Editing a nanobody against a VapC family toxin

The target was a type II toxin-antitoxin system VapC family toxin from Oscillospiraceae, possibly one domain of it: MKKVVFDTNVILNAAMGRDGSEMAQQLIQSVVDGEIAGTVTANSITDIHYIVKKRAGDEKARMVVYNVLALFDIAPVDGDACSMALNTDMSDYEDAVLAVCAAREGADYIATNDEGLIKAKGSPVTALRPGDVMKAIVDR

The starting binder was a nanobody: QVQLVESGGGLVQAGGSLRLSCAASGSIFRNSVMGWYRQAPGKQRELVAAITSRGDAKYADSVKGRFTLSRDNAKNTVYLQMNSLKPEDTAVYYCNVEYIFTYWGQGTQVTVSS

Predicted starting complex, target first:
């Protein structure tokens, strides 16, 4: 079973139903169907709550967070991850922390809409757009 | 695989009643909001009614007092009782489930003749 770490923006893109959300929703559906194992980092949960609450209210934010916690594995973000991130060649520290956490979880891919992370040099885990993750899963 | 199966649509005379049902199949999570939207030709899809897993229902102003939404969590099913139907209620009715993102049914036609 492939393991995929979901960047915060993929969950938000799906939840808000914005342009280009179809691939994010399909990838999350693969987690719902048990075809892949989905993981988010612990700090992604607080970001999801904050942004959804601000855009769609408290009730929606709690529902989305509850269902993400029920569906996804949660990767810790601890001091070791922060230290290891400094040892990558990645230029964006926040992306490096995510990539290190994904590597520790044994993730095959990071799903993200962030072009900087997709193009990042030195990442220990391949970062792809949701649609490209879907293609990579099929091709295995 | 998640599927929403709508039933109960059809043709009815003004003043009549219909009962729509929508059963969720697959791995739908109970902590969701279920409901009905409708779309008449040339118009935008609009909310008819939505209900939480705790039974808190909301209705569009145009249907308050005539439509009643209920939910059976054990069956993952939502029911829309439509009474005192008017020709203006003619539309395709779509079941939905709000979860992390929204699932939509294929729609069922309701036609109210004068």
């Amino acid at each position: 079973m492939k393991k995929v770490v979901f960047d915060t923006n993929v969950i938000l893109n799906a939840a808000m139903g914005r342009d280009g959300s179809e691939m994010a929703q399909q990838l999350i559906q693969s987690v719902v169907d048990g075809e892949i194992a989905g993981t988010v980092t612990a700090n992604s949960i607080t970001d999801i709550h904050y942004i959804v609450k601000k855009r769609a209210g408290d009730e929606k934010a709690r529902m989305v967070v509850y269902n993400v916690l029920a569906l996804f594995d949660i990767a810790p973000v601890d001091g070791d991850a922060c230290s290891m991130a400094l040892n990558t060649d990645m230029s964006d520290y926040e992306d490096a922390v995510l990539a290190v956490c994904a590597a520790r979880e044994g993730a095959d891919y990071i799903a993200t809409n962030d072009e900087g992370l997709i193009k990042a040099k030195g990442s220990p885990v391949t970062a792809l757009r949701p649609g490209d993750v879907m293609k990579a899963i099929v091709d295995r | 695989q998640v599927q929403l199966v709508e039933s109960g649509g059809g043709l009815v005379q003004a003043g009549g009643s219909l009962r729509l049902s929508c059963a969720a199949s697959g791995s739908i999570f109970r902590n969701s909001v279920m409901g009905w939207y409708r779309q008449a030709p040339g118009k935008q899809r609009e909310l008819v009614a939505a209900i939480t897993s705790r039974g808190d229902a909301k209705y569009a102003d145009s249907v308050k007092g005539r439509f009643t939404l209920s939910r059976d969590n054990a069956k993952n099913t939502v029911y829309l009782q439509m009474n005192s139907l008017k020709p203006e209620d003619t539309a395709v009715y779509y079941c939905n489930v709000e979860y992390i993102f929204t699932y939509w049914g294929q729609g069922t036609q309701v036609t109210v003749s004068s």

Residues are numbered sequentially along each chain, not by an antibody scheme. The site was mostly helical, with nonpolar residues such as Ala14, Ile28, Val32, Met63, Val68 and Leu71 among polar ones such as Gln29, Lys60 and Asn67. The starting binder met it mainly through its CDR1 and CDR3 loops. Plausible as they may seem, all the structures and binding effects below were computed, and none was measured.

The first variant had phenylalanine in place of Ser27 in CDR1 and asparagine in place of Ile100 in CDR3. It scored far below the starting design, and no reliable pose emerged. Ser27 had no lasting contact, whereas Ile100 had rested against target Ile28, Asn67 and Val68. A polar amide probably suited that largely nonpolar patch poorly, though either edit could have been responsible.

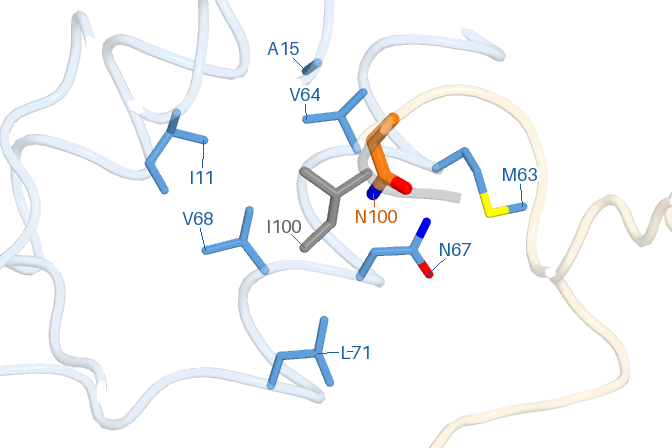
Asparagine in place of Ile100 near target Asn67 and Val68, with the old side chain gray, the new one orange and target residues blue. Only one of the repeated predictions is pictured each time, with dashes for its possible hydrogen bonds; the text follows the consensus of the predictions, so the two can differ.

With phenylalanine in place of Glu98 in CDR3, the predicted effect was strongly negative. The glutamate had lain against target Met63, but the variant could not be placed with confidence. The ring may have been too bulky, or the acid may have been needed near target Lys60.

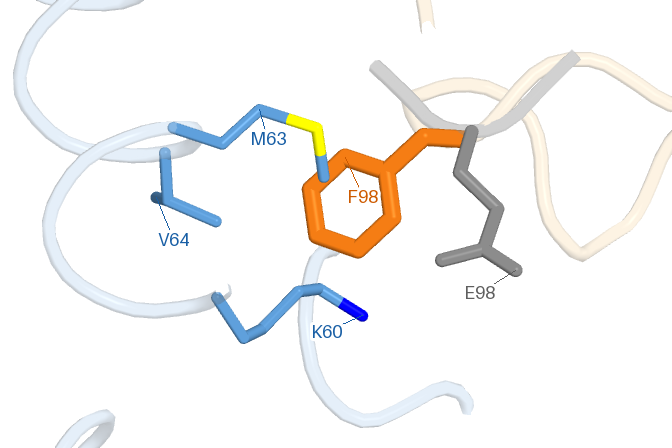
Phenylalanine in place of Glu98, laid onto the earlier pose, with target Lys60, Met63 and Val64.

Leucine in place of Phe101 in CDR3 underperformed the starting design in silico. Both side chains touched target Ala14, Gln25 and Ile28, and binder Tyr99 even gained contact with target Val32 and Leu71. The contacts did not explain the decline; perhaps the broad ring covered this surface more fully.

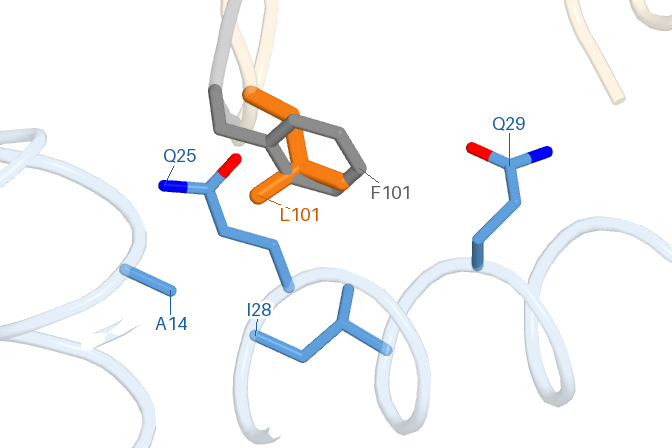
Leucine in place of Phe101, with target Ala14, Gln25 and Ile28.

Threonine in place of Ile100, together with asparagine in place of Phe101, scored far below the starting design. No dependable pose remained. Both original side chains had leaned on target Ile28, and smaller, polar replacements presumably offered too little nonpolar surface to bury it.

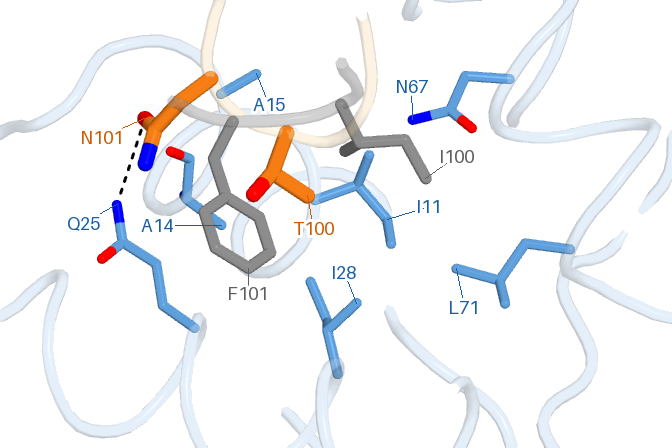
Threonine in place of Ile100 and asparagine in place of Phe101, with target Ala14, Ile28 and Asn67.

In CDR1, asparagine in place of Phe29 and aspartate in place of Asn31 had a large negative predicted effect. Phe29 had made no persistent contact, while Asn31 had touched target Tyr66 and formed a backbone hydrogen bond to Asn67. With the new pose uncertain, the loss of the ring could not be separated from the added charge.

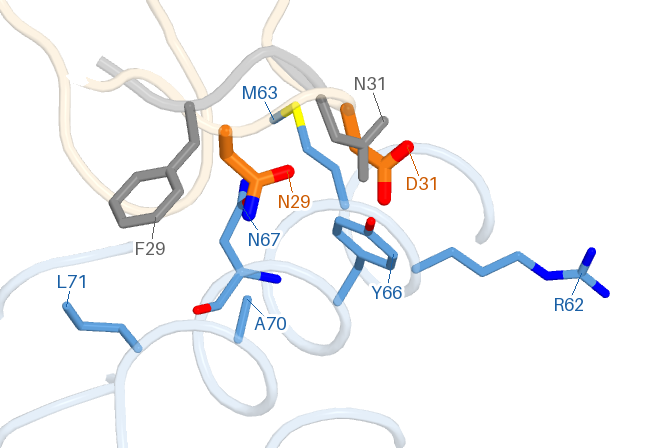
Asparagine in place of Phe29 and aspartate in place of Asn31, laid onto the earlier pose, with target Tyr66, Asn67 and Leu71.

Arginine in place of Ser27 far outperformed the starting design in silico and became the best design so far. Where serine had contributed no regular contact, arginine lay against target Val32 and Asp33, and its backbone hydrogen-bonded to target Gln29. Binder Phe29 also settled against target Val32 and Asn67, although Gln1 and Asn31 of the binder lost backbone hydrogen bonds. The long side chain seemed to help seat CDR1 on the helix.

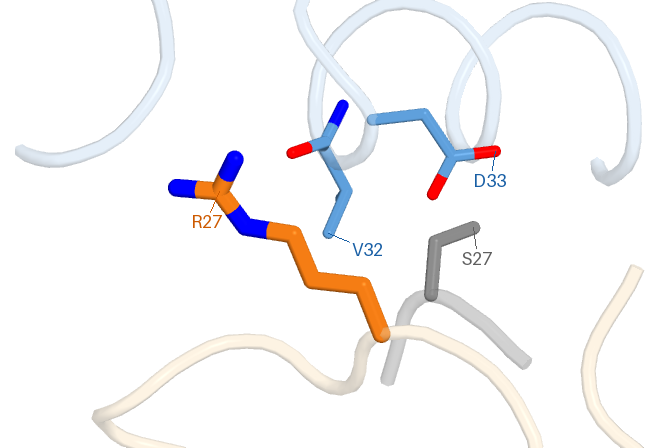
Arginine in place of Ser27, with the old binder laid onto the new pose, beside target Val32 and Asp33.

The next variant combined isoleucine in place of Arg27 with alanine in place of Tyr103 in CDR3. It scored far below the best design so far. Isoleucine only grazed target Val32, alanine could not keep the tyrosine's hydrogen bond to target Gln29, and binder Phe29 lost contact with Val32 and Asn67. Shortening either side chain could have loosened this edge of the interface.

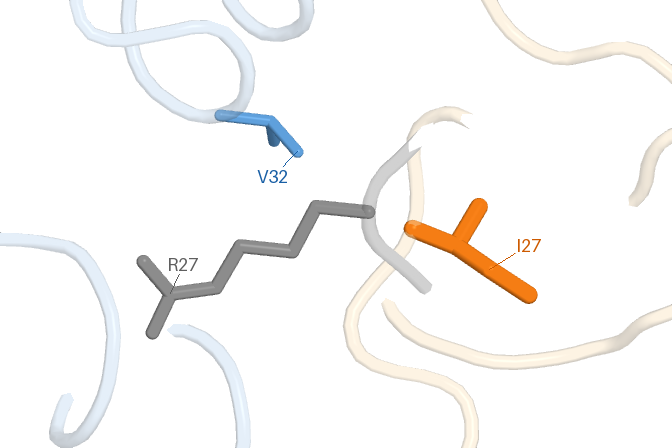
Isoleucine in place of Arg27, with the old binder laid onto the new pose, beside target Val32.

For glutamine in place of Phe29 with phenylalanine in place of Asn31, the predicted effect was strongly negative. Phe29 had covered target Val32, Asn67, Ala70 and Leu71, of which glutamine kept only Leu71. The new Phe31 touched target Tyr66 but could bond to Asn67 only through its backbone. Lost nonpolar cover was one plausible cause.

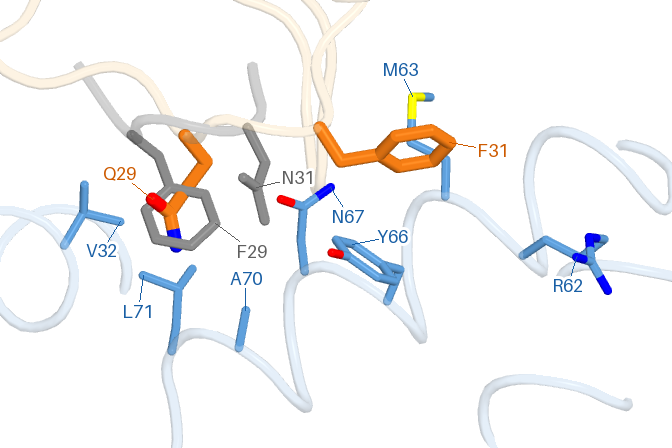
Glutamine in place of Phe29 and phenylalanine in place of Asn31, with target Val32, Tyr66, Asn67 and Leu71.

Leucine in place of Phe29, paired with aspartate in place of Glu98, scored above the best design so far, and both edits were carried forward. Leucine kept contact with target Val32 and Asn67. Aspartate preserved the glutamate's contact with target Met63 and the salt bridge it had by then formed with Lys60, and also packed against that lysine. Binder Asn31 regained its backbone bond to Asn67. Smaller side chains of similar chemistry may have fitted more snugly, but neither was tested alone.

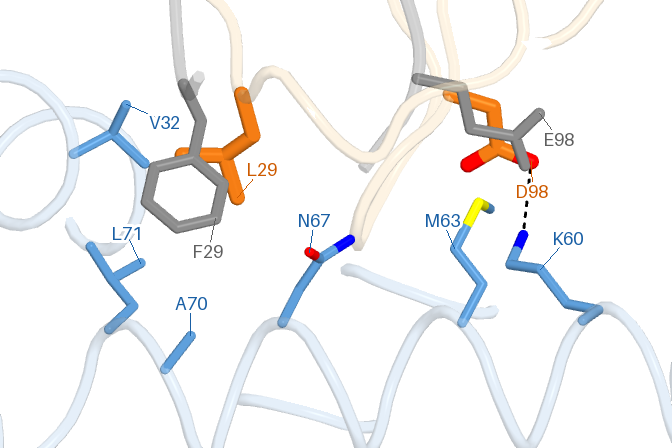
Leucine in place of Phe29 and aspartate in place of Glu98, with target Val32, Lys60, Met63 and Asn67.

In CDR3, threonine in place of Tyr99 and glutamine in place of Thr102 had a positive predicted effect, giving a new best design so far. Threonine kept the backbone bond to target Asn67 but gave up the tyrosine's bond to Gln29. Position 102 only brushed target Gln25 and Lys60, before and after. These contacts left the gain unexplained.

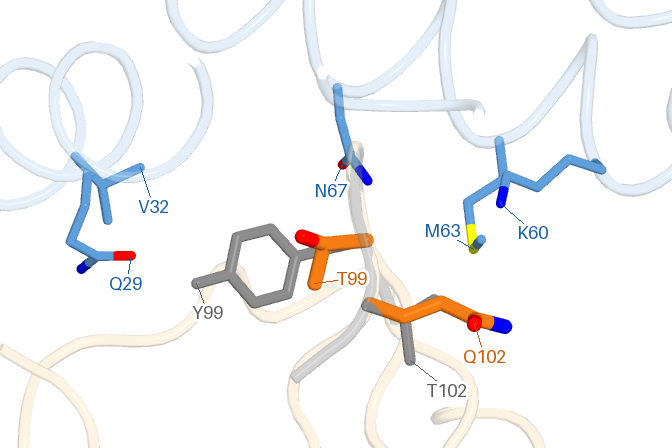
Threonine in place of Tyr99 and glutamine in place of Thr102, with target Gln29, Lys60 and Asn67.

A variant with serine in place of Arg27 and leucine in place of Phe101 underperformed by a wide margin in silico. Arginine had bonded to target Gln29 and the backbone of Val32, which serine scarcely reached. Leucine touched target Gln29 instead of Ala14, and binder Thr99 lost its bond to Asn67. Each replacement residue had been the poorer choice in an earlier single comparison, so both probably contributed.

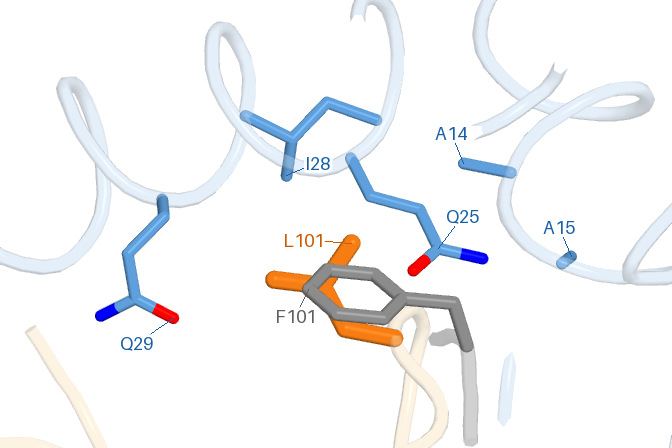
Leucine in place of Phe101, with target Ala14, Gln25, Ile28 and Gln29.

Histidine in place of Arg27, with valine in place of Ile100, scored below the best design so far. Histidine still lay on target Val32 and kept the backbone bond to Gln29, but lacked arginine's bond to the Val32 backbone. Valine, one carbon smaller than isoleucine, only skimmed target Ile28, Asn67, Val68 and their neighbors. Both replacements appeared to fall short in reach.

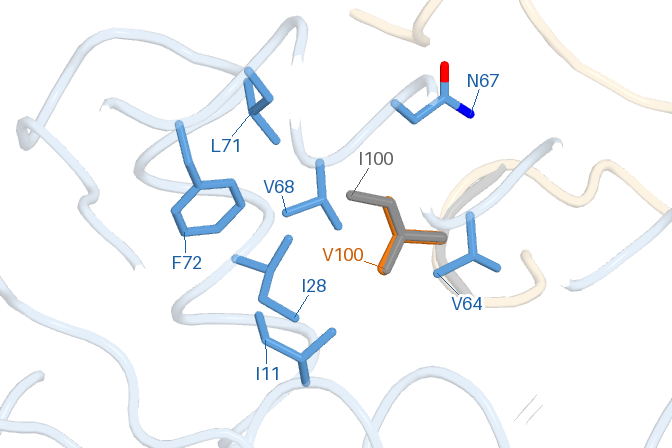
Valine in place of Ile100, with target Ile28, Asn67 and Val68.

The predicted effect of serine in place of Arg27 and glutamate in place of Asp98 was negative. Serine retained the backbone bond to target Gln29 but lost hold of Val32, and binder Thr99 lost its bond to Asn67. Glutamate matched aspartate's salt bridge with target Lys60 and contact with Met63, which made the missing arginine the likelier cause.

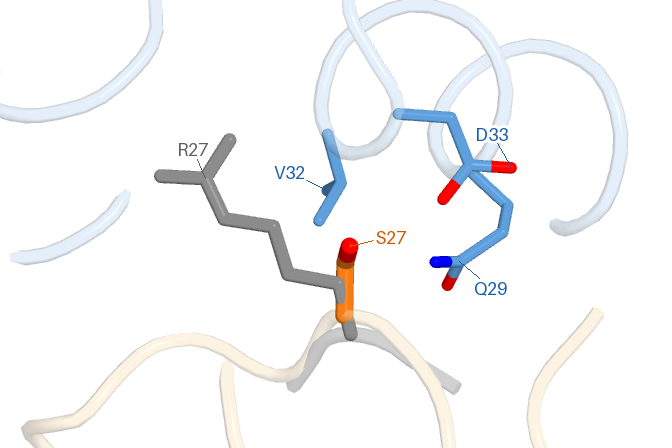
Serine in place of Arg27, with target Gln29, Val32 and Asp33.

Glutamine in place of Leu29 scored far below the best design so far. It touched target Val32, Asn67 and Leu71, as leucine had, and added a hydrogen bond to Asn67, while the backbone bond of binder Thr99 moved from target Asn67 to Lys60. An extra hydrogen bond apparently could not repay the cost of burying an amide against nonpolar side chains.

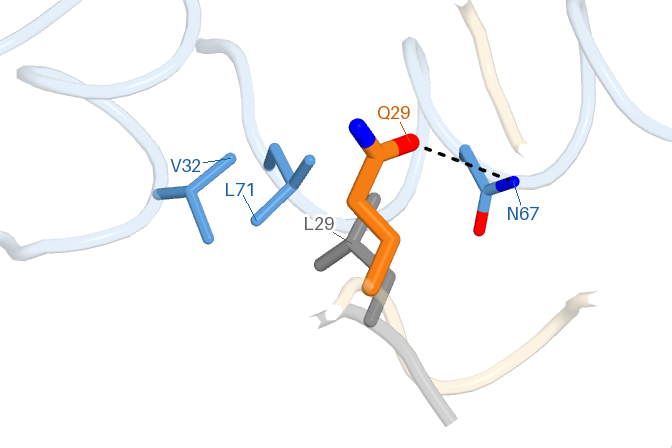
Glutamine in place of Leu29, with target Val32, Asn67 and Leu71.

Isoleucine in place of Thr99, combined with glycine in place of Phe101, greatly underperformed in silico. Isoleucine kept the backbone bond to target Asn67, but glycine hardly met the surface around Ala14 and Gln25 that the ring had covered. Binder Arg27 lost its bond to target Gln29, and Tyr103 its packing there. Removing the ring was the probable cause, given the earlier result with leucine.

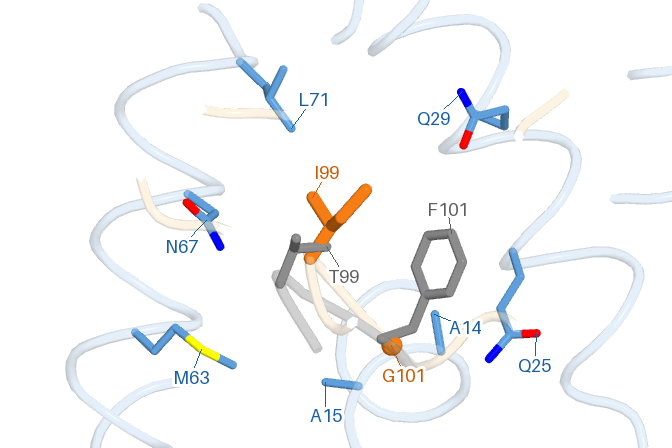
Isoleucine in place of Thr99 and glycine in place of Phe101, with target Ala14, Gln25 and Asn67.

The best design overall carried Arg27, Leu29, Asp98, Thr99 and Gln102, had a confidently modelled interface, and scored far above the start: QVQLVESGGGLVQAGGSLRLSCAASGRILRNSVMGWYRQAPGKQRELVAAITSRGDAKYADSVKGRFTLSRDNAKNTVYLQMNSLKPEDTAVYYCNVDTIFQYWGQGTQVTVSS

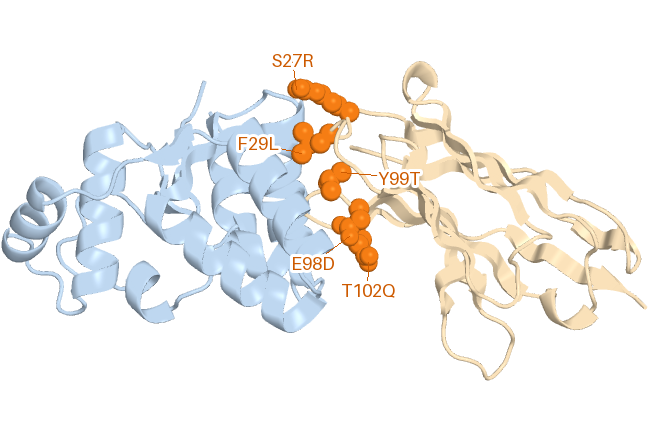
The final complex, with the target pale blue, the binder pale orange and the side chains that differ from the start as orange spheres.

The predictions favored a nonpolar center on the binder, with isoleucine at 100 against target Ile28 and Val68, phenylalanine at 101 over Ala14, Gln25 and Ile28, and a hydrophobic residue such as leucine at 29 against Val32 and Leu71. Around it they favored arginine at binder position 27, long enough to lie on target Val32 and bond to its backbone, and an acid at 98 beside target Lys60 and Met63. Binder Asn31 and Thr99 bonded to target Asn67, Tyr103 to Gln29, and Lys58 in CDR2 paired with Glu59, though none was varied alone. The changes to avoid, on these predictions, were a polar residue at 29, a ring at 98, and smaller side chains at 27, 101 and probably 100.